The target was 2-C-methyl-D-erythritol 4-phosphate cytidylyltransferase from Spirochaetota.

Target sequence: MDVIIVAAGFGSRAGLNIPKQFTIINNKPVLFYSIEPFEKSDRVENIYIVISKEVSELYTSLYNEHLTSFTKLRKFIIGGERRQDSVFNALSSMYQSKHSDLVAIHDAARPFLDNALLENLIDNALQYGSSAPGIKVTDTVKAIDSNGFIIEHPIRENLRAIQTPQIFDFISIYNAYKFAYTNNLSVTDDTEIFFKYGGKTVIIEGNTNLFKITYPEDIERAKKIIGGN

Starting nanobody, numbered sequentially along the chain: QVQLQESGGGLVQAGGSLRLSCAASGSSFLFLDMGWYRQAPGKLRELVAAIGSFPPGDYADSVKGRFTISRDNAKNTVYLQMNSLKAEDTAVYYCNAELYVPFKKLNYWGQGTQVTVSS

The two are predicted to dock like this:
Amino acid sequence: MDVIIVAAGFGSRAGLNIPKQFTIINNKPVLFYSIEPFEKSDRVENIYIVISKEVSELYTSLYNEHLTSFTKLRKFIIGGERRQDSVFNALSSMYQSKHSDLVAIHDAARPFLDNALLENLIDNALQYGSSAPGIKVTDTVKAIDSNGFIIEHPIRENLRAIQTPQIFDFISIYNAYKFAYTNNLSVTDDTEIFFKYGGKTVIIEGNTNLFKITYPEDIERAKKIIGGN
Amino acid sequence: QVQLQESGGGLVQAGGSLRLSCAASGSSFLFLDMGWYRQAPGKLRELVAAIGSFPPGDYADSVKGRFTISRDNAKNTVYLQMNSLKAEDTAVYYCNAELYVPFKKLNYWGQGTQVTVSS
């Protein structure tokens, strides 16, 4: 399996001057914690990192001080304007070279992927063609209109808060992205593109520790998990 | 735009060594796949070695164990260390950079540097 780490976002909601995935916790960037589960897995062949051009211009100091000896890192991919553009840039690069039969697409801001979940996701992707982690929604969720009035009452038991890594057959997700790109479709995640192309994704029970670092309080939560506090 | 400048070519005796250098400018070097190609008189241009952002490189079978590709991201430079040179290694050596964009691969080429191996 090959892996795309999406690290092109700045994370302005976390109130940082640098992208949140480059925040240092216990002498390592958040990005490194997100790579480590894949580096350690015998199921992973190659890891690709998508970063913005602005970050790449600053990366020389981060590269020399914060990179460990990751043996499966192959390439940096230039990010696009949207997450889907960043992912498509990576898929396009891999398609034009050698690639594995499976690809995992993972948010760099989700540092705490455990090996048992990764193994389960890979096994289900092999069986069903695609897998992704999701957690039960604890709060009642409502759909609203542009004026803030409730318009839908979704059945909470049928909802999952989607996480990454999202795993696909490589050729299938590449063709789904190519279709979305040529038809100018906009989506929120990789499973939506796959679904619009006629693909199906099985949801595996995720983990609340696999949260996306989005707000300043998420950084403090991440520090506690890493430091055991 | 990427501009590539090769150096380090020349005349060398069989069994000798040579190091080629290629300086890149214009674009972020970190995103480029770097490579060396060669073309002997009357032959097609062939891949010698390629490297992504990280080692190891990939090599043509004819040069494995003799040639080593490396890159220095701080100097925006790629190298080809050529050891145990043979007469059949005589060619013009070209630096190549590749940038992947949707639906196509952009290629950039240097002007080439001559390597001549005498017996």
């Amino acid at each position: 399996m090959d892996v795309i780490i999406v690290a092109a976002g700045f994370g302005s909601r976390a109130g940082l001057n640098i992208p949140k995935q480059f925040t240092i916790i216990n002498n390592k960037p958040v990005l490194f914690y997100s790579i480590e589960p894949f580096e350690k897995s015998d199921r992973v062949e190659n890891i690709y990192i998508v970063i913005s051009k602005e970050v790449s211009e600053l990366y020389t100091s981060l590269y020399n001080e914060h990179l460990t000896s990751f043996t499966k890192l192959r390439k940096f991919i230039i990010g696009g304007e949207r997450r889907q553009d960043s992912v498509f840039n990576a898929l396009s690069s891999m398609y034009q070279s050698k690639h594995s039969d499976l690809v995992a697409i993972h948010d760099a801001a989700r540092p705490f992927l455990d090996n048992a979940l990764l193994e389960n996701l890979i096994d289900n992707a092999l069986q069903y063609g695609s897998s992704a982690p999701g957690i039960k929604v604890t709060d009642t969720v409502k759909a609203i209109d542009s004026n803030g009035f409730i318009i839908e009452h979704p059945i909470r038991e049928n909802l999952r808060a989607i996480q990454t890594p999202q795993i696909f057959d490589f050729i299938s997700i590449y063709n789904a992205y190519k279709f979305a790109y040529t038809n100018n479709l906009s989506v929120t995640d990789d499973t939506e593109i796959f679904f619009k192309y006629g693909g199906k994704t099985v949801i595996i029970e995720g983990n609340t520790n696999l949260f996306k670092i989005t707000y300043p309080e998420d950084i403090e939560r991440a520090k506690k998990i890493i430091g055991g506090n | 735009q990427v501009q590539l400048q090769e150096s380090g070519g020349g005349l060398v005796q069989a069994g000798g060594s040579l190091r080629l250098s290629c300086a890149a400018s214009g674009s972020s070097f970190l995103f480029l796949d770097m490579g060396w190609y060669r073309q002997a008189p009357g032959k097609l241009r062939e891949l010698v070695a390629a490297i992504g952002s990280f080692p190891p490189g990939d090599y043509a079978d004819s040069v494995k164990g003799r040639f080593t590709i490396s890159r220095d991201n701080a100097k925006n430079t790629v190298y080809l260390q050529m050891n145990s040179l043979k007469a059949e290694d005589t060619a013009v050596y070209y630096c190549n950079a590749e940038l992947y964009v949707p639906f196509k691969k952009l290629n950039y080429w240097g002007q080439g540097t001559q390597v001549t191996v005498s017996s």

Binding was never measured, and every structure and outcome described here is a computed prediction.

The first variant carried Tyr100Trp in the nanobody's CDR3, where the tyrosine lay against Ser93 and Gln96 on a target helix. The predicted effect was negative. Tryptophan kept those partners, reached the target's Ser92 and hydrogen-bonded to the backbone of Asn89. However, the binder's Pro102 lost the target's Phe88, and its Phe103 lost Lys178. The larger ring probably gained its contacts by displacing the rest of the loop.

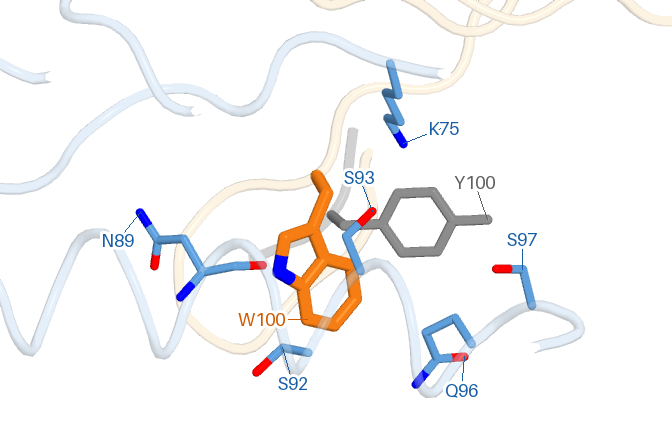
Tyr100Trp is shown with the old side chain in gray, the new one in orange and target residues, including Asn89, Ser92, Ser93 and Gln96, in blue. The close-ups each come from a single predicted structure, whose polar contacts are dashed; some don't hold up in repeat predictions, and the text doesn't count them.

Leu30Tyr, in CDR1, replaced a leucine that nestled against the target's Ser56, Tyr59 and Phe76. This variant ranked worse. Tyrosine gave up those contacts and rested on the target's Thr60 instead, suggesting that a long, rigid ring could not settle where the leucine had.

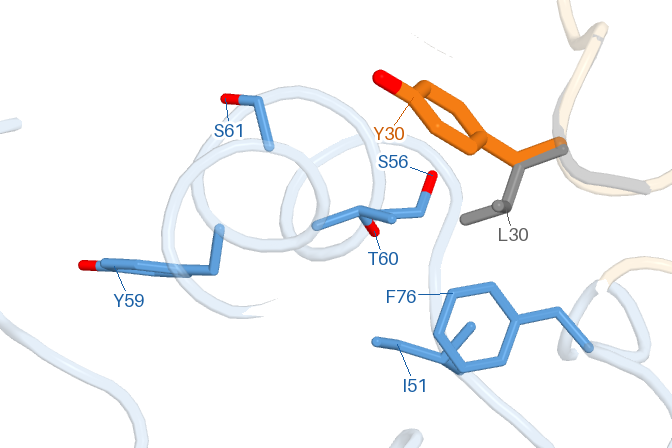
Leu30Tyr is shown with target residues Ser56, Tyr59, Thr60 and Phe76.

Asp33Lys reversed the charge of a CDR1 residue that formed a salt bridge with the target's Lys75. The edit was predicted to be severely damaging, and the nanobody could no longer be placed reliably on the target. The likely cause was that an attraction between opposite charges had become a repulsion between lysines.

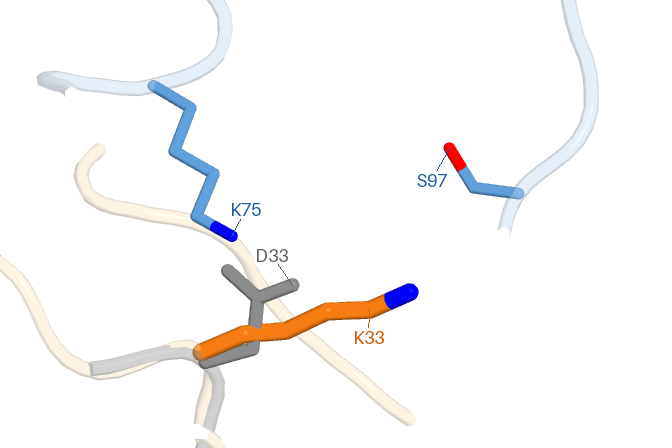
Asp33Lys is shown with target residues Lys75 and Ser97.

Ser53Phe/Asp58Ala altered CDR2. The binder's Ser53 touched the target's Lys75 and hydrogen-bonded to the backbones of Arg74 and Phe76, while Asp58 formed a salt bridge with Arg74. The pair ranked worse. The new phenylalanine touched only the target's Phe76, alanine found no lasting partner, and the binder's Phe54 also lost its backbone bond to Arg74. A bulky ring may have pried the backbones apart, although its effect could not be separated from that of removing the salt bridge.

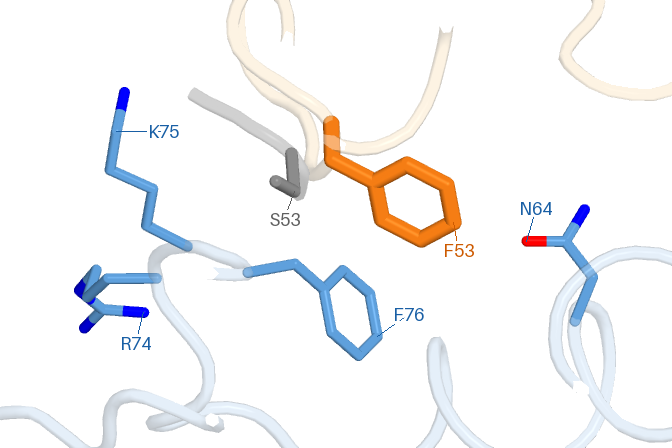
Ser53Phe is shown with target residues Arg74, Lys75 and Phe76.

Phe31Arg changed a CDR1 ring that sat among the target's Ile51, Lys53, Ser56, Phe76, Ile77 and Ile78. The predicted effect was strongly negative, and no dependable binding arrangement emerged. This largely hydrophobic patch, built mostly from strands, presumably had little to offer a charged side chain, especially a positive one beside Lys53.

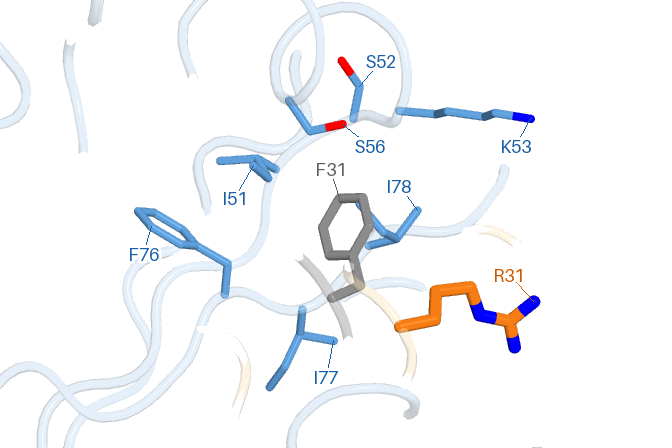
Phe31Arg is shown with target residues Ile51, Lys53, Ser56, Phe76, Ile77 and Ile78.

In Ser28Gly/Leu30Met, the serine had no steady partner, while the leucine touched the target's Ser56, Tyr59 and Phe76. The combination was predicted to be tolerated, ranking about level with the incumbent, the best design so far, and was not adopted. Glycine made no lasting contact. Methionine kept the target's Ser56 and Phe76 and exchanged Tyr59 for Ile51, so a flexible nonpolar chain seemed able to stand in for leucine.

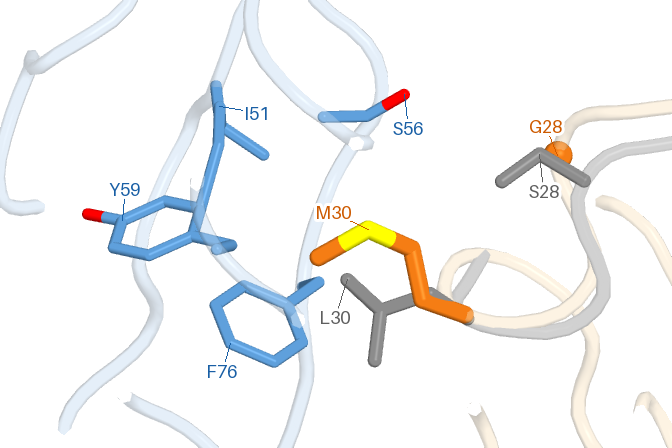
Ser28Gly/Leu30Met is shown with target residues Ile51, Ser56, Tyr59 and Phe76.

Leu30Met/Ser53Leu paired the same replacement beside the target's Phe76 with an edit to the serine that bonded to the backbones of Arg74 and Phe76. It ranked far worse, and the modelled complex became too uncertain to assign contacts. Since Met30 had been tolerated in the preceding variant, suspicion fell on Leu53. Like phenylalanine, it may have been too large for a spot where the chains approached closely.

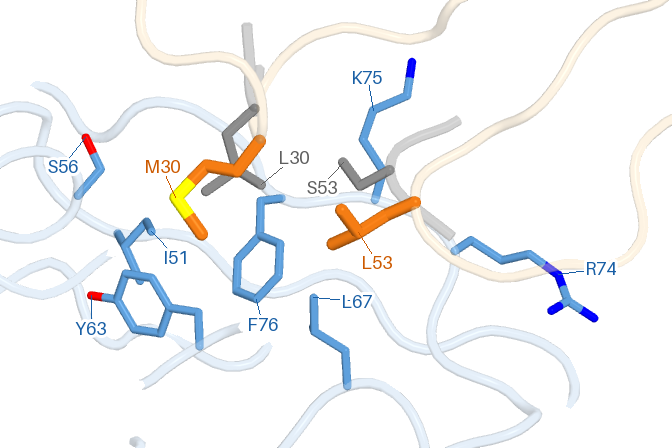
Leu30Met/Ser53Leu is shown with target residues Ser56, Tyr63, Arg74, Lys75 and Phe76.

Val101Glu changed a CDR3 residue that only grazed the target's Ser92 and Gln96. The edit was predicted to be advantageous, and the variant became the incumbent. Glu101 made a backbone hydrogen bond to the target's Gln96, while the binder's Asp58 lost its salt bridge with Arg74. The new side chain had no clear partner, so the contacts explained the gain only in part. An acid may simply have suited this lysine-rich surface.

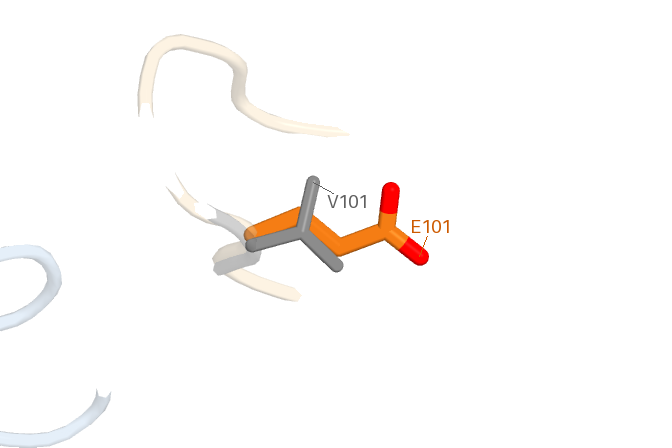
Val101Glu is shown with no target residue near enough to be drawn.

Leu30Ile/Asp33Leu was built on the Glu101 design, in which Leu30 touched the target's Ser56 and Phe76 and Asp33 paired with Lys75. The predicted effect was sharply negative. The nanobody shifted, leaving Ile30 against the target's Thr60 and Phe76 and Leu33 scarcely reaching Lys75. The binder's Ser27, Phe54 and Phe103 lost their contacts with the target's Lys53, Lys75 and Lys178, respectively. Removing the acid at position 33 was a plausible cause, consistent with Asp33Lys, though isoleucine may have contributed.

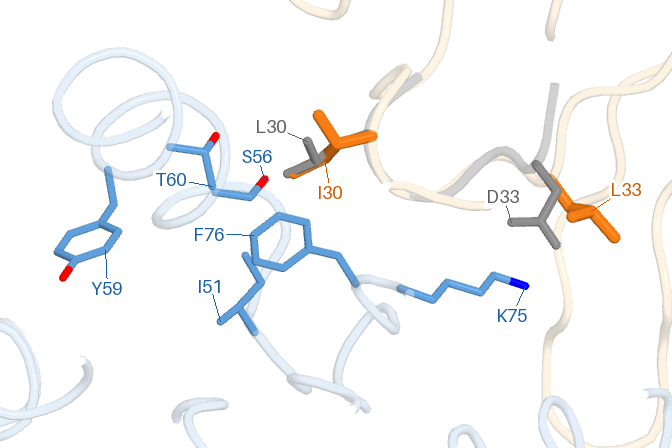
Leu30Ile/Asp33Leu is shown with target residues Ser56, Thr60, Lys75 and Phe76.

Pro102Ile/Phe103Asn rebuilt the tip of CDR3. Both original residues leaned on the target's Phe88, and the phenylalanine also met Lys178 and Tyr181 on another helix. The variant ranked worse. Isoleucine touched the target's Tyr181 and made a backbone hydrogen bond to Asn89, but asparagine retained only Phe88, and the binder's Ser27 lost its bond to Lys53. Losing the aromatic surface, the proline's rigidity or both could have been responsible.

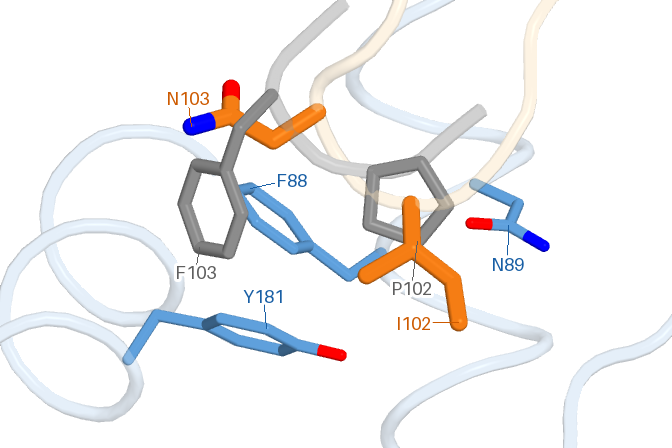
Pro102Ile/Phe103Asn is shown with target residues Phe88, Asn89 and Tyr181, the old binder overlaid on the new pose.

Ser28Asp edited a CDR1 serine that now just brushed the target's Lys53. The predicted effect was positive, and Asp28 joined Glu101 in the incumbent. The aspartate lay against that lysine and formed a salt bridge with it, while the hydrogen bond from the binder's Ser27 disappeared. Pairing opposite charges at the edge of the hydrophobic patch was probably worth more than the neutral bond it replaced.

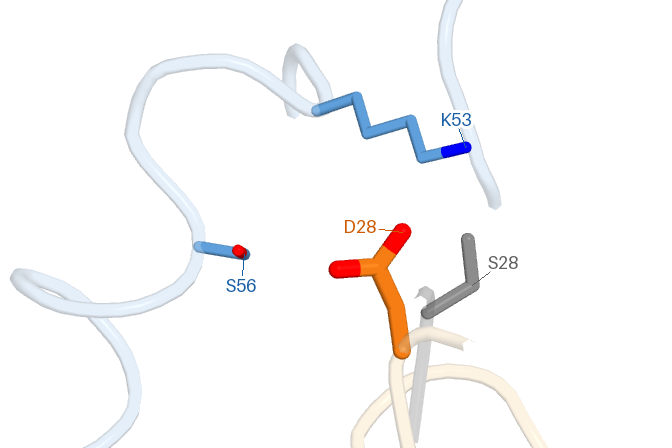
Ser28Asp is shown with target residues Lys53 and Ser56.

Leu30Arg/Lys104Arg replaced the leucine resting on the target's Ser56 and Phe76 and a CDR3 lysine that hardly reached Gln96. This pair was predicted to be damaging. Arg30 kept the leucine's partners and added hydrogen bonds to the target's Thr60 and the backbone of Ser56. Arg104 remained marginal, and the binder's Lys105 gained a backbone bond to Gln96. Yet Asp28 lost its salt bridge with the target's Lys53, perhaps disturbed by the new positive charge nearby, and the added bonds apparently did not compensate.

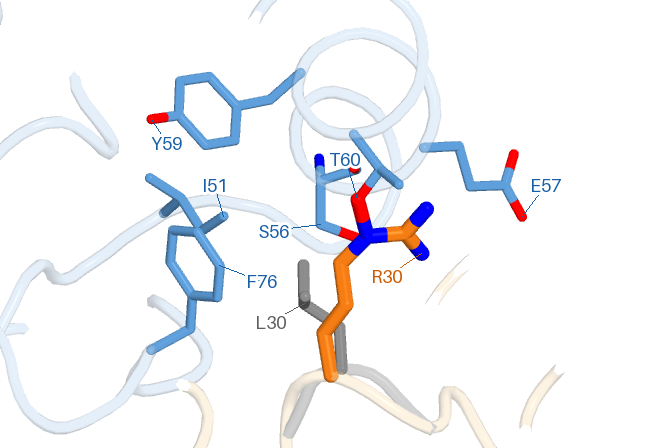
Leu30Arg is shown with target residues Ser56, Thr60 and Phe76.

Leu32Met/Pro56Gly involved a CDR1 leucine with no steady target contact and a CDR2 proline that lightly touched the target's Thr71 and Arg74. The variant ranked better, and both edits were carried forward. Neither new residue had a lasting partner. The binder's Asp28 lay less closely against the target's Lys53, and its Ser53 lost a backbone bond to Tyr63. These contacts did not explain the gain, which may have come from subtle changes in loop shape.

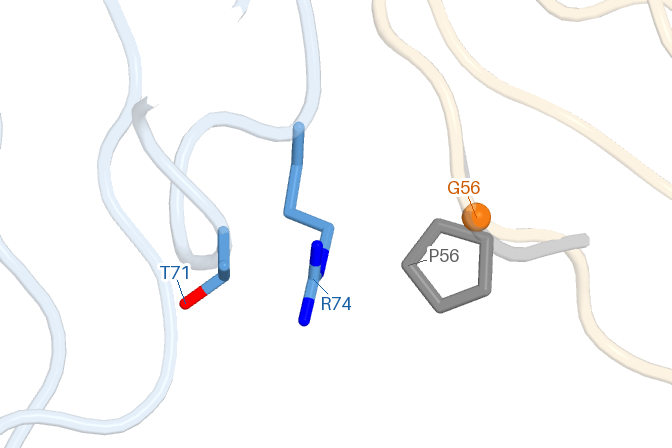
Pro56Gly is shown with target residues Thr71 and Arg74.

Tyr100Trp was then tried on this incumbent, where the tyrosine touched the target's Ser93, Gln96 and Ser97. Again the predicted effect was negative. Tryptophan contacted the target's Asn89, Ser92, Ser93 and Gln96, and the binder's Glu101 gained a salt bridge with Lys53 but lost its bond to Gln96. As before, Pro102 left the target's Phe88 and Phe103 left Lys178. The same losses in a different background strengthened the inference that tryptophan crowded the loop.

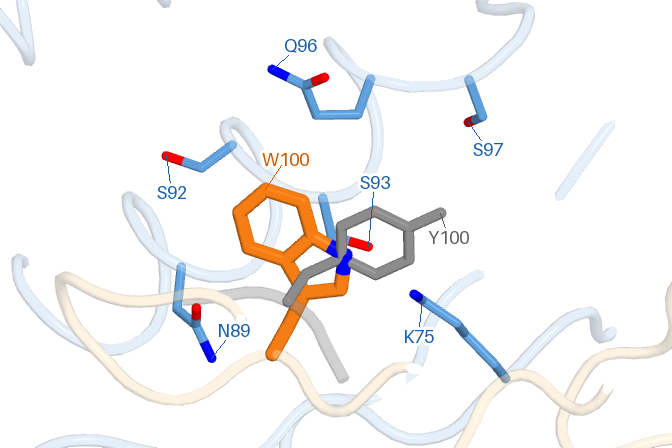
Tyr100Trp is shown with target residues Asn89, Ser92, Ser93, Gln96 and Ser97.

Tyr100Asp put a short acid in place of the same ring beside the target's Ser93, Gln96 and Ser97. It was predicted to be tolerated, with no clear change, so the incumbent stayed. Aspartate formed a salt bridge with the target's Lys75 and a hydrogen bond with Ser93. The binder's Lys105 settled against Gln96, while Phe54 lost the target's Leu67. The polar gains seemed to balance the lost ring contacts, indicating that an aromatic residue was not essential here.

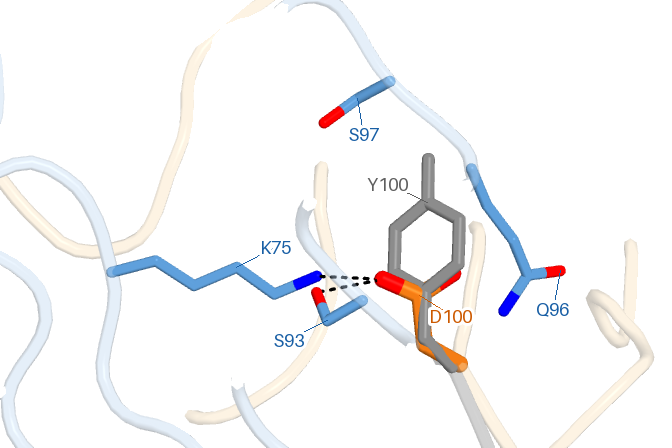
Tyr100Asp is shown with target residues Lys75, Ser93, Gln96 and Ser97.

Tyr100His/Lys104Leu replaced that tyrosine once more, together with the lysine that skimmed the target's Gln96. The combination was predicted to be advantageous and became the incumbent. Histidine stayed against the target's Ser93 and Gln96 and hydrogen-bonded to Lys75 and to the side chain and backbone of Ser93. Leu104 remained peripheral, the binder's Lys105 gained hydrogen bonds with Gln96, and Phe54 lost the target's Leu67. A compact polar ring may have combined the tyrosine's fit with the aspartate's bonding, although removing the lysine's charge could also have helped.

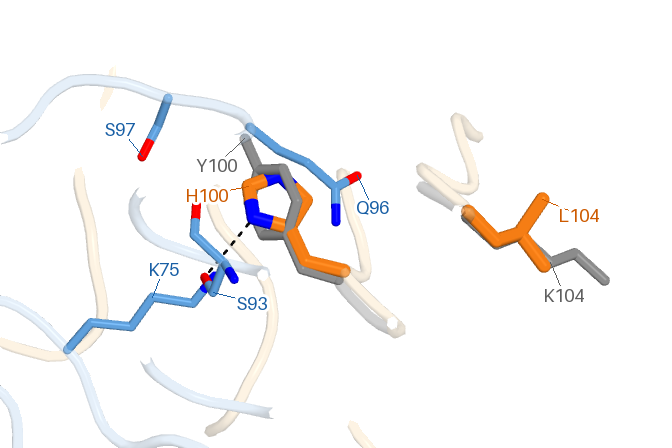
Tyr100His/Lys104Leu is shown with target residues Lys75, Ser93, Gln96 and Ser97.

Phe103Gly/Leu104Arg removed the ring lying against the target's Phe88, Lys178 and Tyr181 and replaced the leucine at the fringe of Gln96. It ranked worse. Neither new residue held on to the target, and His100 traded its bonds with the target's Lys75 and Ser93 for a backbone bond to Asn89. New contacts from the binder's Phe54 to Leu67 and Leu99 to Ile78 did not make up for this. The phenylalanine had probably steadied the whole loop, though the arginine's share was not isolated.

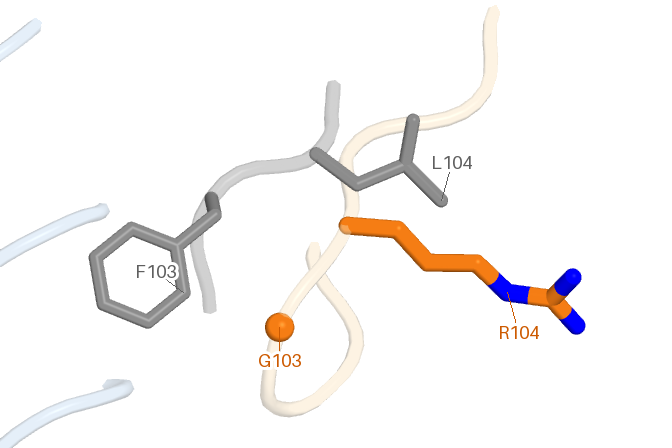
Phe103Gly/Leu104Arg is shown with the old binder overlaid on the new pose and no target residue near enough to be drawn.

The best design overall carried Ser28Asp/Leu32Met/Pro56Gly/Tyr100His/Val101Glu/Lys104Leu. It ranked far better than the starting nanobody, and its interface was predicted with confidence.

Final sequence: QVQLQESGGGLVQAGGSLRLSCAASGSDFLFMDMGWYRQAPGKLRELVAAIGSFPGGDYADSVKGRFTISRDNAKNTVYLQMNSLKAEDTAVYYCNAELHEPFLKLNYWGQGTQVTVSS

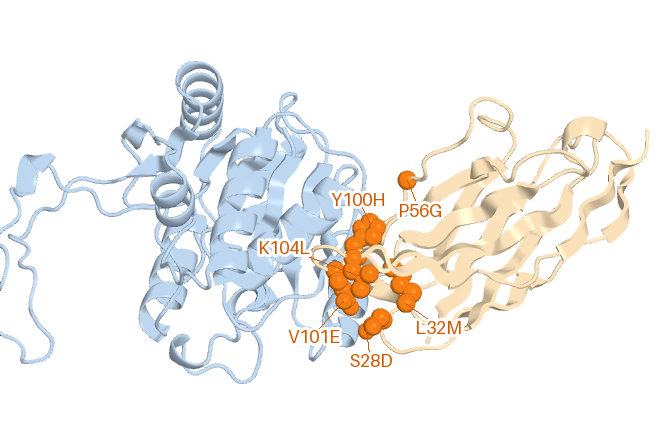
The whole final complex is shown with the target in pale blue, the binder in pale orange and the side chains that differ from the start as orange spheres.

Against this target, the predictions favored hydrophobic anchors bordered by acidic and polar residues. In CDR1, they favored Phe31 on the target's Ile51, Phe76, Ile77 and Ile78, with leucine or methionine beside it at position 30, and aspartates at positions 28 and 33 facing the target's Lys53 and Lys75. In CDR2, they favored keeping the small Ser53 close to the backbones of the target's Arg74 and Phe76. The neighboring Phe54 also made broad contact, but was never varied.

In CDR3, the predictions favored keeping Pro102 and Phe103 on the helical patch formed by the target's Phe88, Lys178 and Tyr181, along with glutamate at position 101 and a compact hydrogen-bonding side chain such as histidine at position 100. They disfavored positive charges at positions 30, 31 and 33, tyrosine at 30, bulk at 53, tryptophan at 100 and loss of the ring at 103, although some of these were seen only in paired edits. New contacts generally did not improve the predicted outcome when they displaced the anchors already in place.